# Reading a minibinder's interface with ParE

The starting design is a helical minibinder of 72 residues that sits against a helical surface of the plasmid stabilization protein ParE from Niveispirillum.

Target sequence: MARYRLAPAARSDVAEILVHSHQMFGPLARRRYRGLMETAFRLVAEQPRRSGAAVRPDLGEGLLQFHLRHCPDAALRDGRVQRPCHALYYRVVEPGLVDILRVLHDRMDPRRHVDNDN

Starting design: MSKEELRRAYYELALILFDNMSDERAGRVISRLSEILKEAPDDPEGRERIAERMVKIVLSEIAEEAEEEAEQ

In silico complex, binder last:
Amino acid sequence: MARYRLAPAARSDVAEILVHSHQMFGPLARRRYRGLMETAFRLVAEQPRRSGAAVRPDLGEGLLQFHLRHCPDAALRDGRVQRPCHALYYRVVEPGLVDILRVLHDRMDPRRHVDNDN
Amino acid sequence: MSKEELRRAYYELALILFDNMSDERAGRVISRLSEILKEAPDDPEGRERIAERMVKIVLSEIAEEAEEEAEQ
Repeated sequence: MARYRLAPAARSDVAEILVHSHQMFGPLARRRYRGLMETAFRLVAEQPRRSGAAVRPDLGEGLLQFHLRHCPDAALRDGRVQRPCHALYYRVVEPGLVDILRVLHDRMDPRRHVDNDN
Repeated sequence: MSKEELRRAYYELALILFDNMSDERAGRVISRLSEILKEAPDDPEGRERIAERMVKIVLSEIAEEAEEEAEQ
């Protein structure tokens, strides 16, 4: 079974996104965004080079990017997220295992925030 | 305790709140922790005391939530 791990920085990114979503838009928005991110984590773990994934050698060897906008509307029953604004940055560690290194907002420059040793 | 470690602790506690209580209570507790975090002193020992305070608050709120559920 394909699996993923959240690096410490990615786990912090997720928590910050969820707190912000909760404070700005309420608990329903937070639940929807959490479901979107969890779905995307699973999808890239199952198929790292899936449709919507981009190879990012400029960020490091083996680095992949998947913007949440490419996640199908298979989000949780609480509904879809209208304008996802984050992308996953990840790498295949071994067959069947993906490390999620960062989850960064569209406005952030991943070259300044992605650390392959996280 | 560094500034980054304290920030990380706050967000880890927020995830715990989201998983262990109602959304309304989680939001209220997060707001309280946010205010406490703003007052964190600029020294490692002071930041450690703030982190300990936040943990105690979260544990107390989780216990209170469980007690209220048992009464229903």

The structures are computed, and every verdict on binding is a prediction drawn from a modeled interface rather than a measurement.

The binder's first helix supplies most of the contacts. Its Tyr11, Leu15 and Phe18 lie along a stretch of the target that includes Ala15, Leu18 and Val19. Salt bridges join binder Arg7 to target Glu16, binder Glu12 to target Arg11, and binder Asp19 to target Arg34. From the second helix, binder Asp23 rests on target Pro27 and pairs with target Arg30 and Arg31.

Each trial makes a replacement in the baseline, the best design so far, and is compared with it.

## Trial 1: Asp19Tyr

What does Asp19Tyr do near the end of the binder's first helix?

The variant is a poorer predicted binder. Asp19 forms a salt bridge with target Arg34, whereas the tyrosine version cannot be placed on the target with confidence. A bulky, neutral ring probably cannot stand in for that charge pair. The starting design remains the baseline.

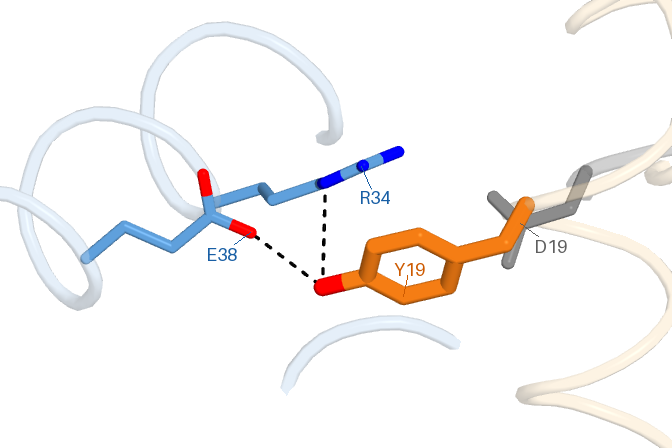
Asp19Tyr near target Arg34 and Glu38, with the old side chain in gray, the new one in orange and target residues in blue. Here and below, any dashes link polar atoms that lie close in one sampled model; only those that persist from model to model count as bonds in the text.

## Trial 2: Tyr11Leu

How does the design fare with Tyr11Leu, in the middle of the first helix?

It is predicted to bind far better. Tyrosine lies against target Ala15, Glu16 and Val19; leucine keeps Ala15 and Glu16, gives up Val19 and picks up Ser12. The more compact side chain seems to fit this shallow patch more closely than a ring does. Leu11 joins the baseline.

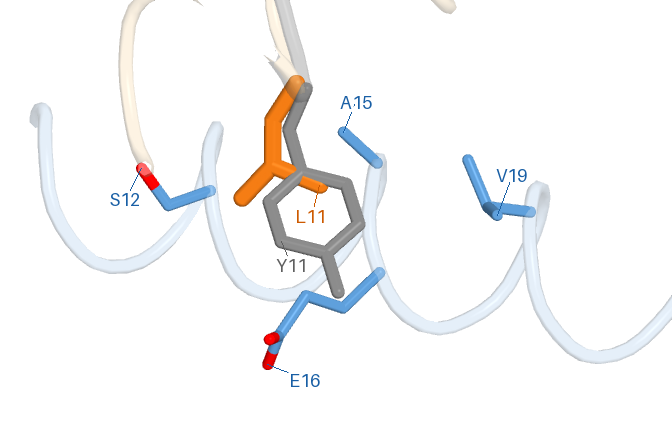
Tyr11Leu beside target Ser12, Ala15, Glu16 and Val19.

## Trial 3: Val55Ile

What follows from Val55Ile in the third helix?

Predicted binding is about the same. Neither valine nor isoleucine makes lasting contact with the target, so the extra carbon has no evident way to add to the interface. Val55 stays.

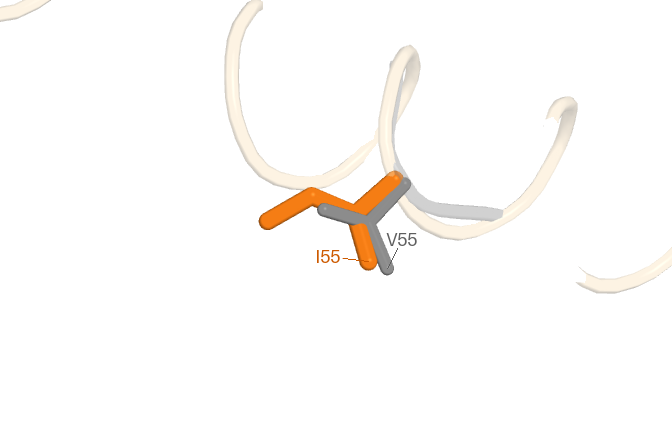
Val55Ile, with no target residue close enough to be drawn.

## Trial 4: Lys56Arg

How does the model respond to Lys56Arg, one position along?

It predicts essentially no change in binding. Both side chains are positive, and neither engages the target steadily, which probably explains the indifference. The baseline keeps Lys56.

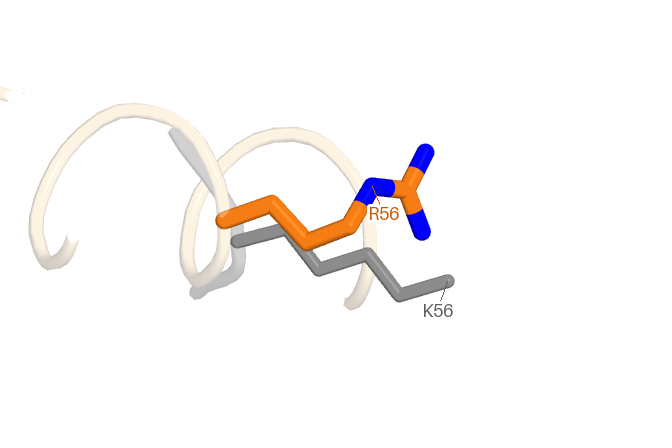
Lys56Arg, with no target residue within drawing range.

## Trial 5: Glu12Lys

What happens when Glu12Lys reverses a charge on the first helix?

The result is a large predicted loss. Glu12 both leans on target Arg11 and forms a salt bridge with it. With lysine, the model finds no reliable arrangement of the complex. Losing the attraction is the likely cause, perhaps compounded by bringing positive charges together. Glu12 is retained.

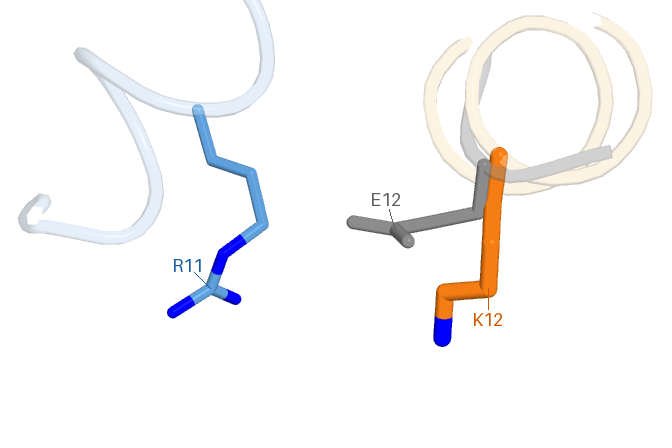
Glu12Lys next to target Arg11.

## Trial 6: Glu12Thr

And what of Glu12Thr, which puts a neutral residue at the same position?

This too is predicted to bind far worse. Threonine is short and uncharged, and it holds no consistent contact with the target, so both the packing and the salt bridge with Arg11 disappear. Repulsion cannot explain this result, which suggests that glutamate's own interaction matters. The baseline is unchanged.

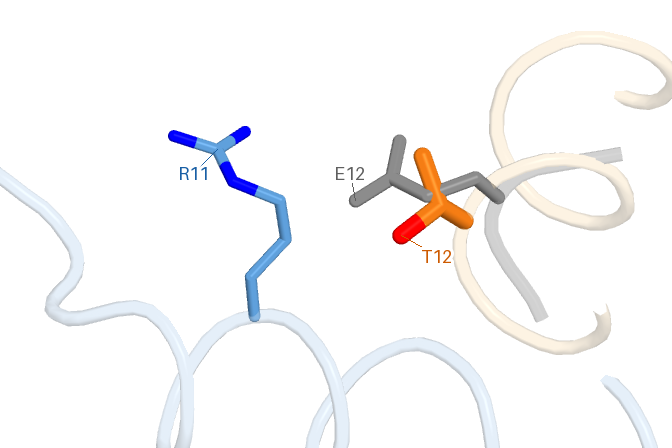
Glu12Thr next to target Arg11.

## Trial 7: Arg8Trp

What is the effect of Arg8Trp, early in the first helix?

It is predicted to diminish binding. Arginine only grazes target Pro8 and Ser12, and tryptophan merely brushes Ser12. Such faint contacts do not explain the loss well, though a large ring may be ill suited to the interface's edge, where it finds little to cover. Arg8 stays.

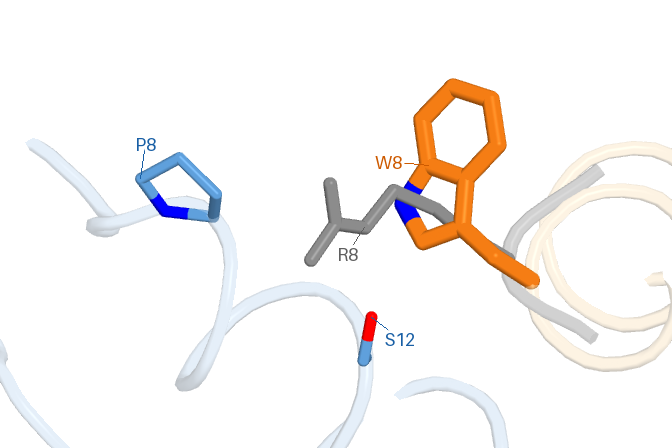
Arg8Trp near target Pro8 and Ser12.

## Trial 8: Leu17Ile

How does Leu17Ile, an exchange of isomers in the first helix, turn out?

The variant is a better predicted binder. Neither residue is in regular contact with the target, but elsewhere binder Ile30, on the second helix, now packs against target Val19. Moving the side chain's branch point may adjust how the binder's helices sit together, an indirect effect that the contacts suggest without proving. Ile17 is carried forward alongside Leu11.

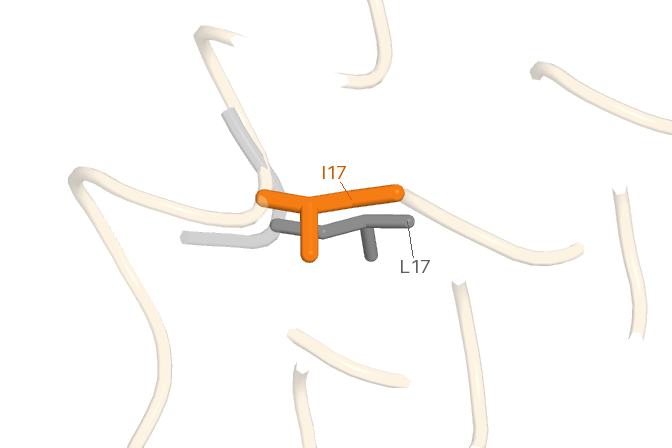
Leu17Ile, with no target residue near enough to appear.

## Trial 9: Leu11Ile

What does the same exchange do at position 11, as Leu11Ile?

Here it brings a large predicted loss. Leucine nestles against target Ser12, Ala15 and Glu16, while the isoleucine variant has no dependable modeled position on the target. The two are alike in size and greasiness, so shape is the likely difference: isoleucine branches at the beta carbon, right beside the backbone. Leu11 remains.

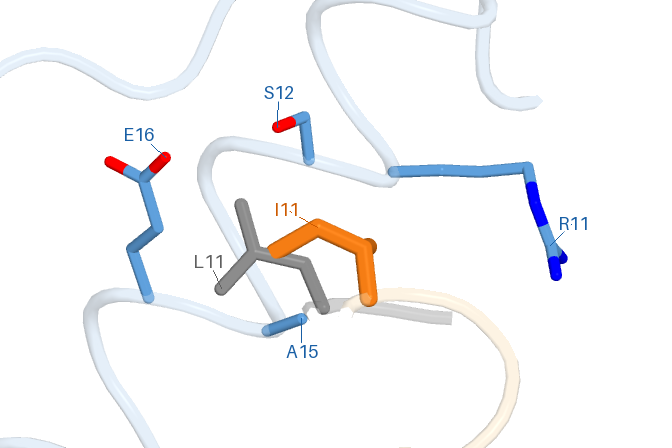
Leu11Ile among target Arg11, Ser12, Ala15 and Glu16.

## Trial 10: Val55Ile

How does Val55Ile fare now that the baseline carries Ile17?

Once again, predicted binding holds level. Position 55 still has no sustained contact with the target with either side chain, and the change at position 17 has apparently not made it more influential. Valine is kept.

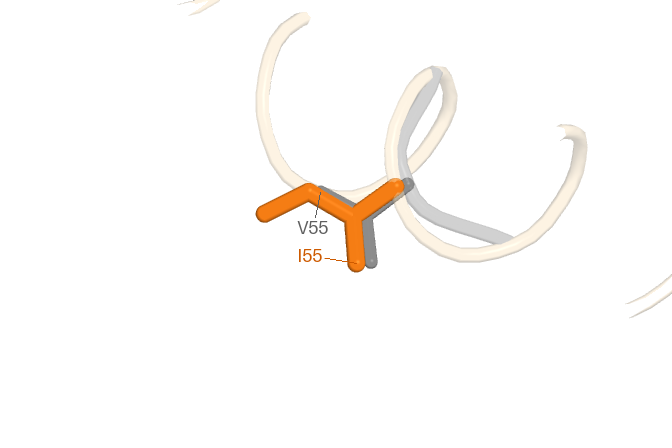
Val55Ile in the Ile17 background, with no target residue close enough to show.

## Trial 11: Phe18Ile

What comes of Phe18Ile, toward the end of the first helix?

The design becomes a far poorer predicted binder. Phenylalanine lies against target Leu18, Val19, His22 and Arg30, and with isoleucine the model cannot settle on a trustworthy complex. Hydrophobic character alone appears insufficient; the breadth of the flat ring probably lets it span these residues. Phe18 stays.

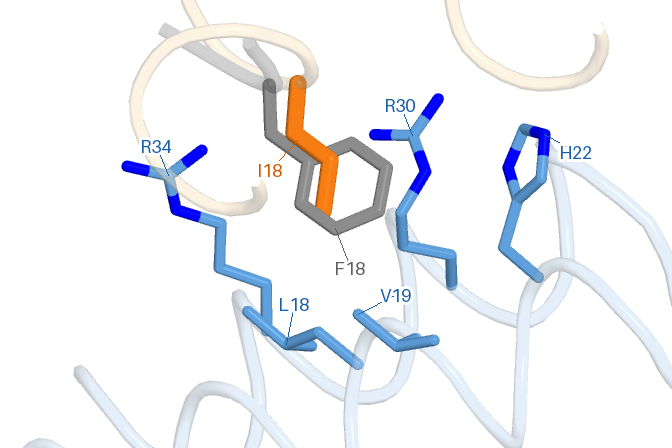
Phe18Ile with target Leu18, Val19, His22, Arg30 and Arg34.

## Trial 12: Phe18Ala

How does Phe18Ala compare with the baseline?

It is predicted to bind far worse, and its placement on the target is again uncertain. Alanine suits a helix, but its methyl group could cover little of the surface that the ring occupies between target Leu18 and Arg30. Together, the replacements at this position point to Phe18 as an anchor, and the baseline keeps it.

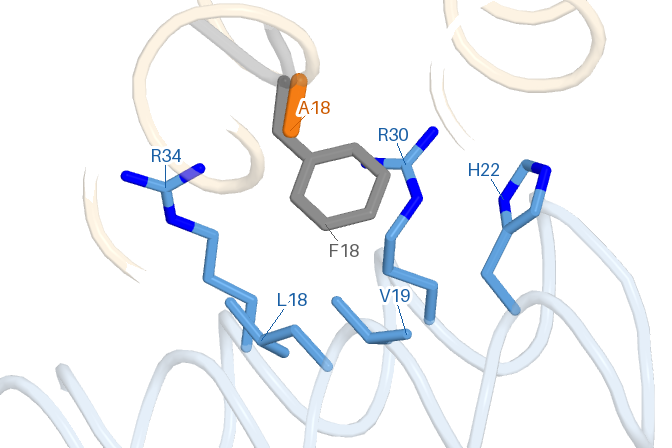
Phe18Ala, with the variant laid onto the earlier design's pose, near target Leu18, Val19, His22, Arg30 and Arg34.

## Trial 13: Arg7Lys

What does Arg7Lys mean for binding?

The prediction is about even. Lysine forms a salt bridge with target Glu16 just as arginine does, so either long, positive side chain seems able to do the job. With no predicted gain, Arg7 stays in the baseline.

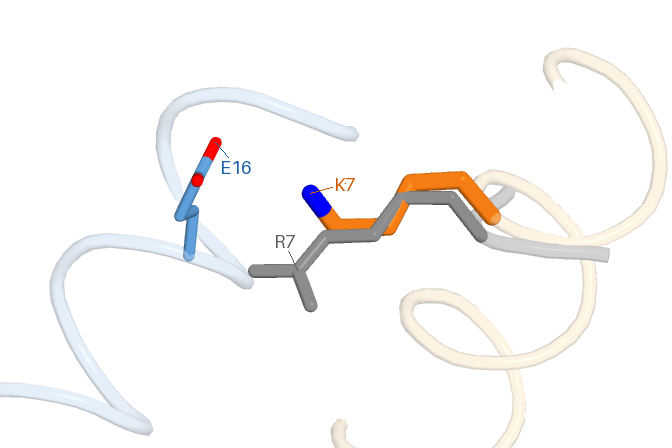
Arg7Lys beside target Glu16.

## Trial 14: Asp19Leu

Where does Asp19Leu leave the design?

It is predicted to diminish binding sharply. The salt bridge with target Arg34 gives way to a glancing touch on the same residue. Leucine resembles aspartate in branching but has no charge, so this result, like the one with tyrosine, suggests that the position needs its carboxylate. Asp19 is retained.

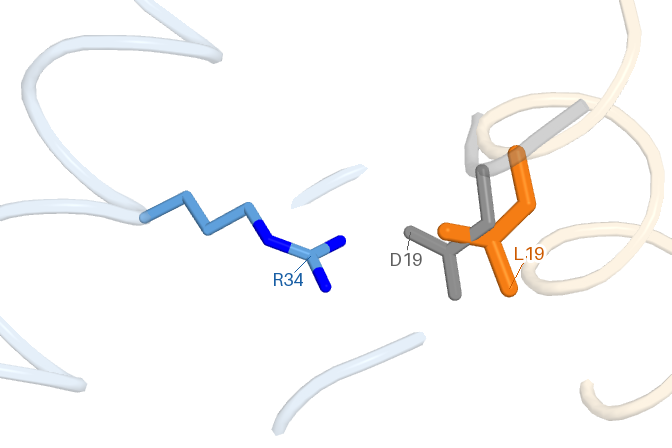
Asp19Leu beside target Arg34.

## Trial 15: Leu11Thr

What happens with Leu11Thr, which introduces a small polar side chain?

A large predicted loss follows. Threonine still meets target Ala15 and Glu16 but loses leucine's contact with Ser12. It is shorter than leucine and, like isoleucine, branches at the beta carbon, which strengthens the inference that this shape fits poorly here. The baseline keeps leucine.

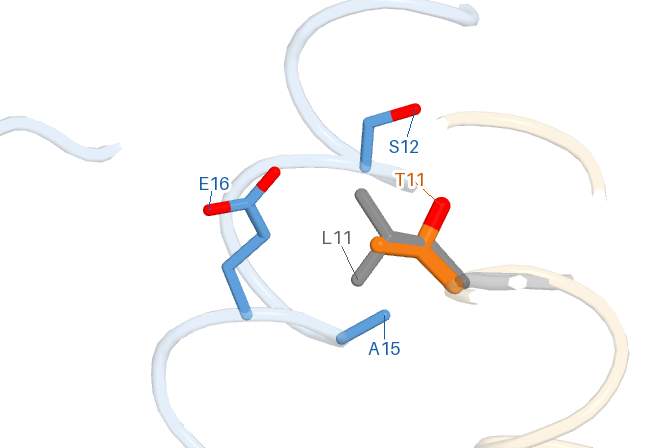
Leu11Thr facing target Ser12, Ala15 and Glu16.

## Trial 16: Leu11Met

How does the flexible, unbranched side chain of Leu11Met do?

It makes a poorer predicted binder, though the drop is smaller than with threonine. Methionine also touches target Ala15 and Glu16 while missing Ser12. It is hydrophobic, but it may lack the forked end needed to cover the whole patch. Leu11 stays.

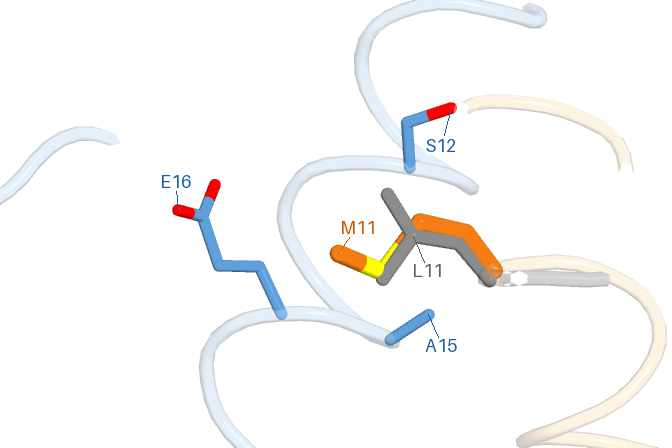
Leu11Met facing target Ser12, Ala15 and Glu16.

## Trial 17: Leu11Asn

What is the outcome of Leu11Asn, which brings in an amide?

The variant is predicted to bind about as well as the baseline. Asparagine preserves the packing against target Ser12, Ala15 and Glu16 and adds a hydrogen bond to Glu16. Like leucine, it is compact and forks at the gamma carbon, so shape appears to count for more than hydrophobicity. The hydrogen bond may offset the cost of shielding a polar group from water. Leu11 is kept.

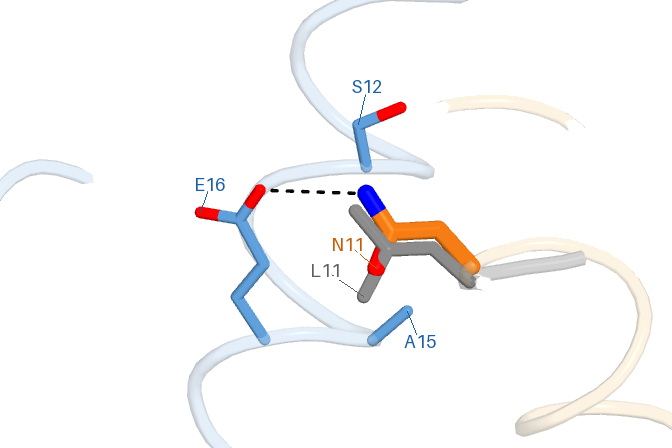
Leu11Asn facing target Ser12, Ala15 and Glu16.

## The resulting design

The best design overall carries Tyr11Leu/Leu17Ile and is predicted to bind far better than the start.

Final design: MSKEELRRAYLELALIIFDNMSDERAGRVISRLSEILKEAPDDPEGRERIAERMVKIVLSEIAEEAEEEAEQ

Its interface is modeled with confidence and retains the original salt bridges. The binder's second helix also contributes Ile30 against target Val19 and a hydrogen bond from Ser34 to target Gln23.

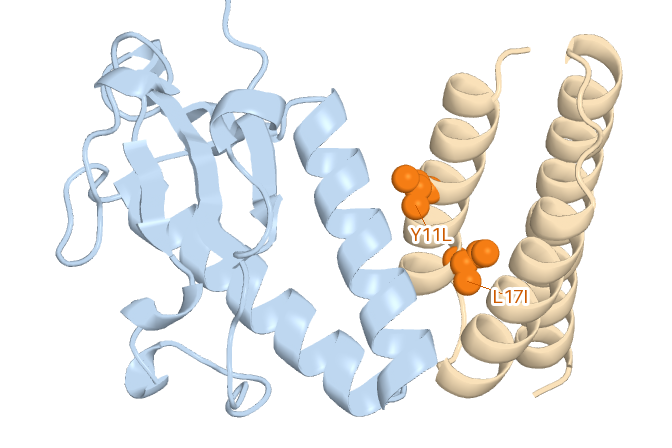
The whole final complex, with the target in pale blue, the binder in pale orange and the side chains that differ from the start as orange spheres.

## What ParE wants from a binder

The predictions favor a helix that combines closely fitted side chains with complementary charges. At binder position 11, they favor a compact residue forked at the gamma carbon, leucine or asparagine, touching target Ser12, Ala15 and Glu16. At position 18, they favor phenylalanine's broad ring against target Leu18, Val19, His22 and Arg30.

Around these, the modeled interface calls for acids facing the target's arginines: Glu12 opposite Arg11 and Asp19 opposite Arg34. Arginine and lysine serve about equally at position 7, opposite target Glu16. Binder Leu15 and Asp23 keep their contacts from start to finish, but their importance is untested. Isoleucine is favored at position 17, apparently for an indirect effect, while conservative replacements at 55 and 56 make little predicted difference.

The predictions argue against removing the negative charge at 12 or 19, trading the ring at 18 for a smaller aliphatic group, or placing tryptophan at 8. At position 11, they disfavor tyrosine, methionine and the beta-branched isoleucine and threonine.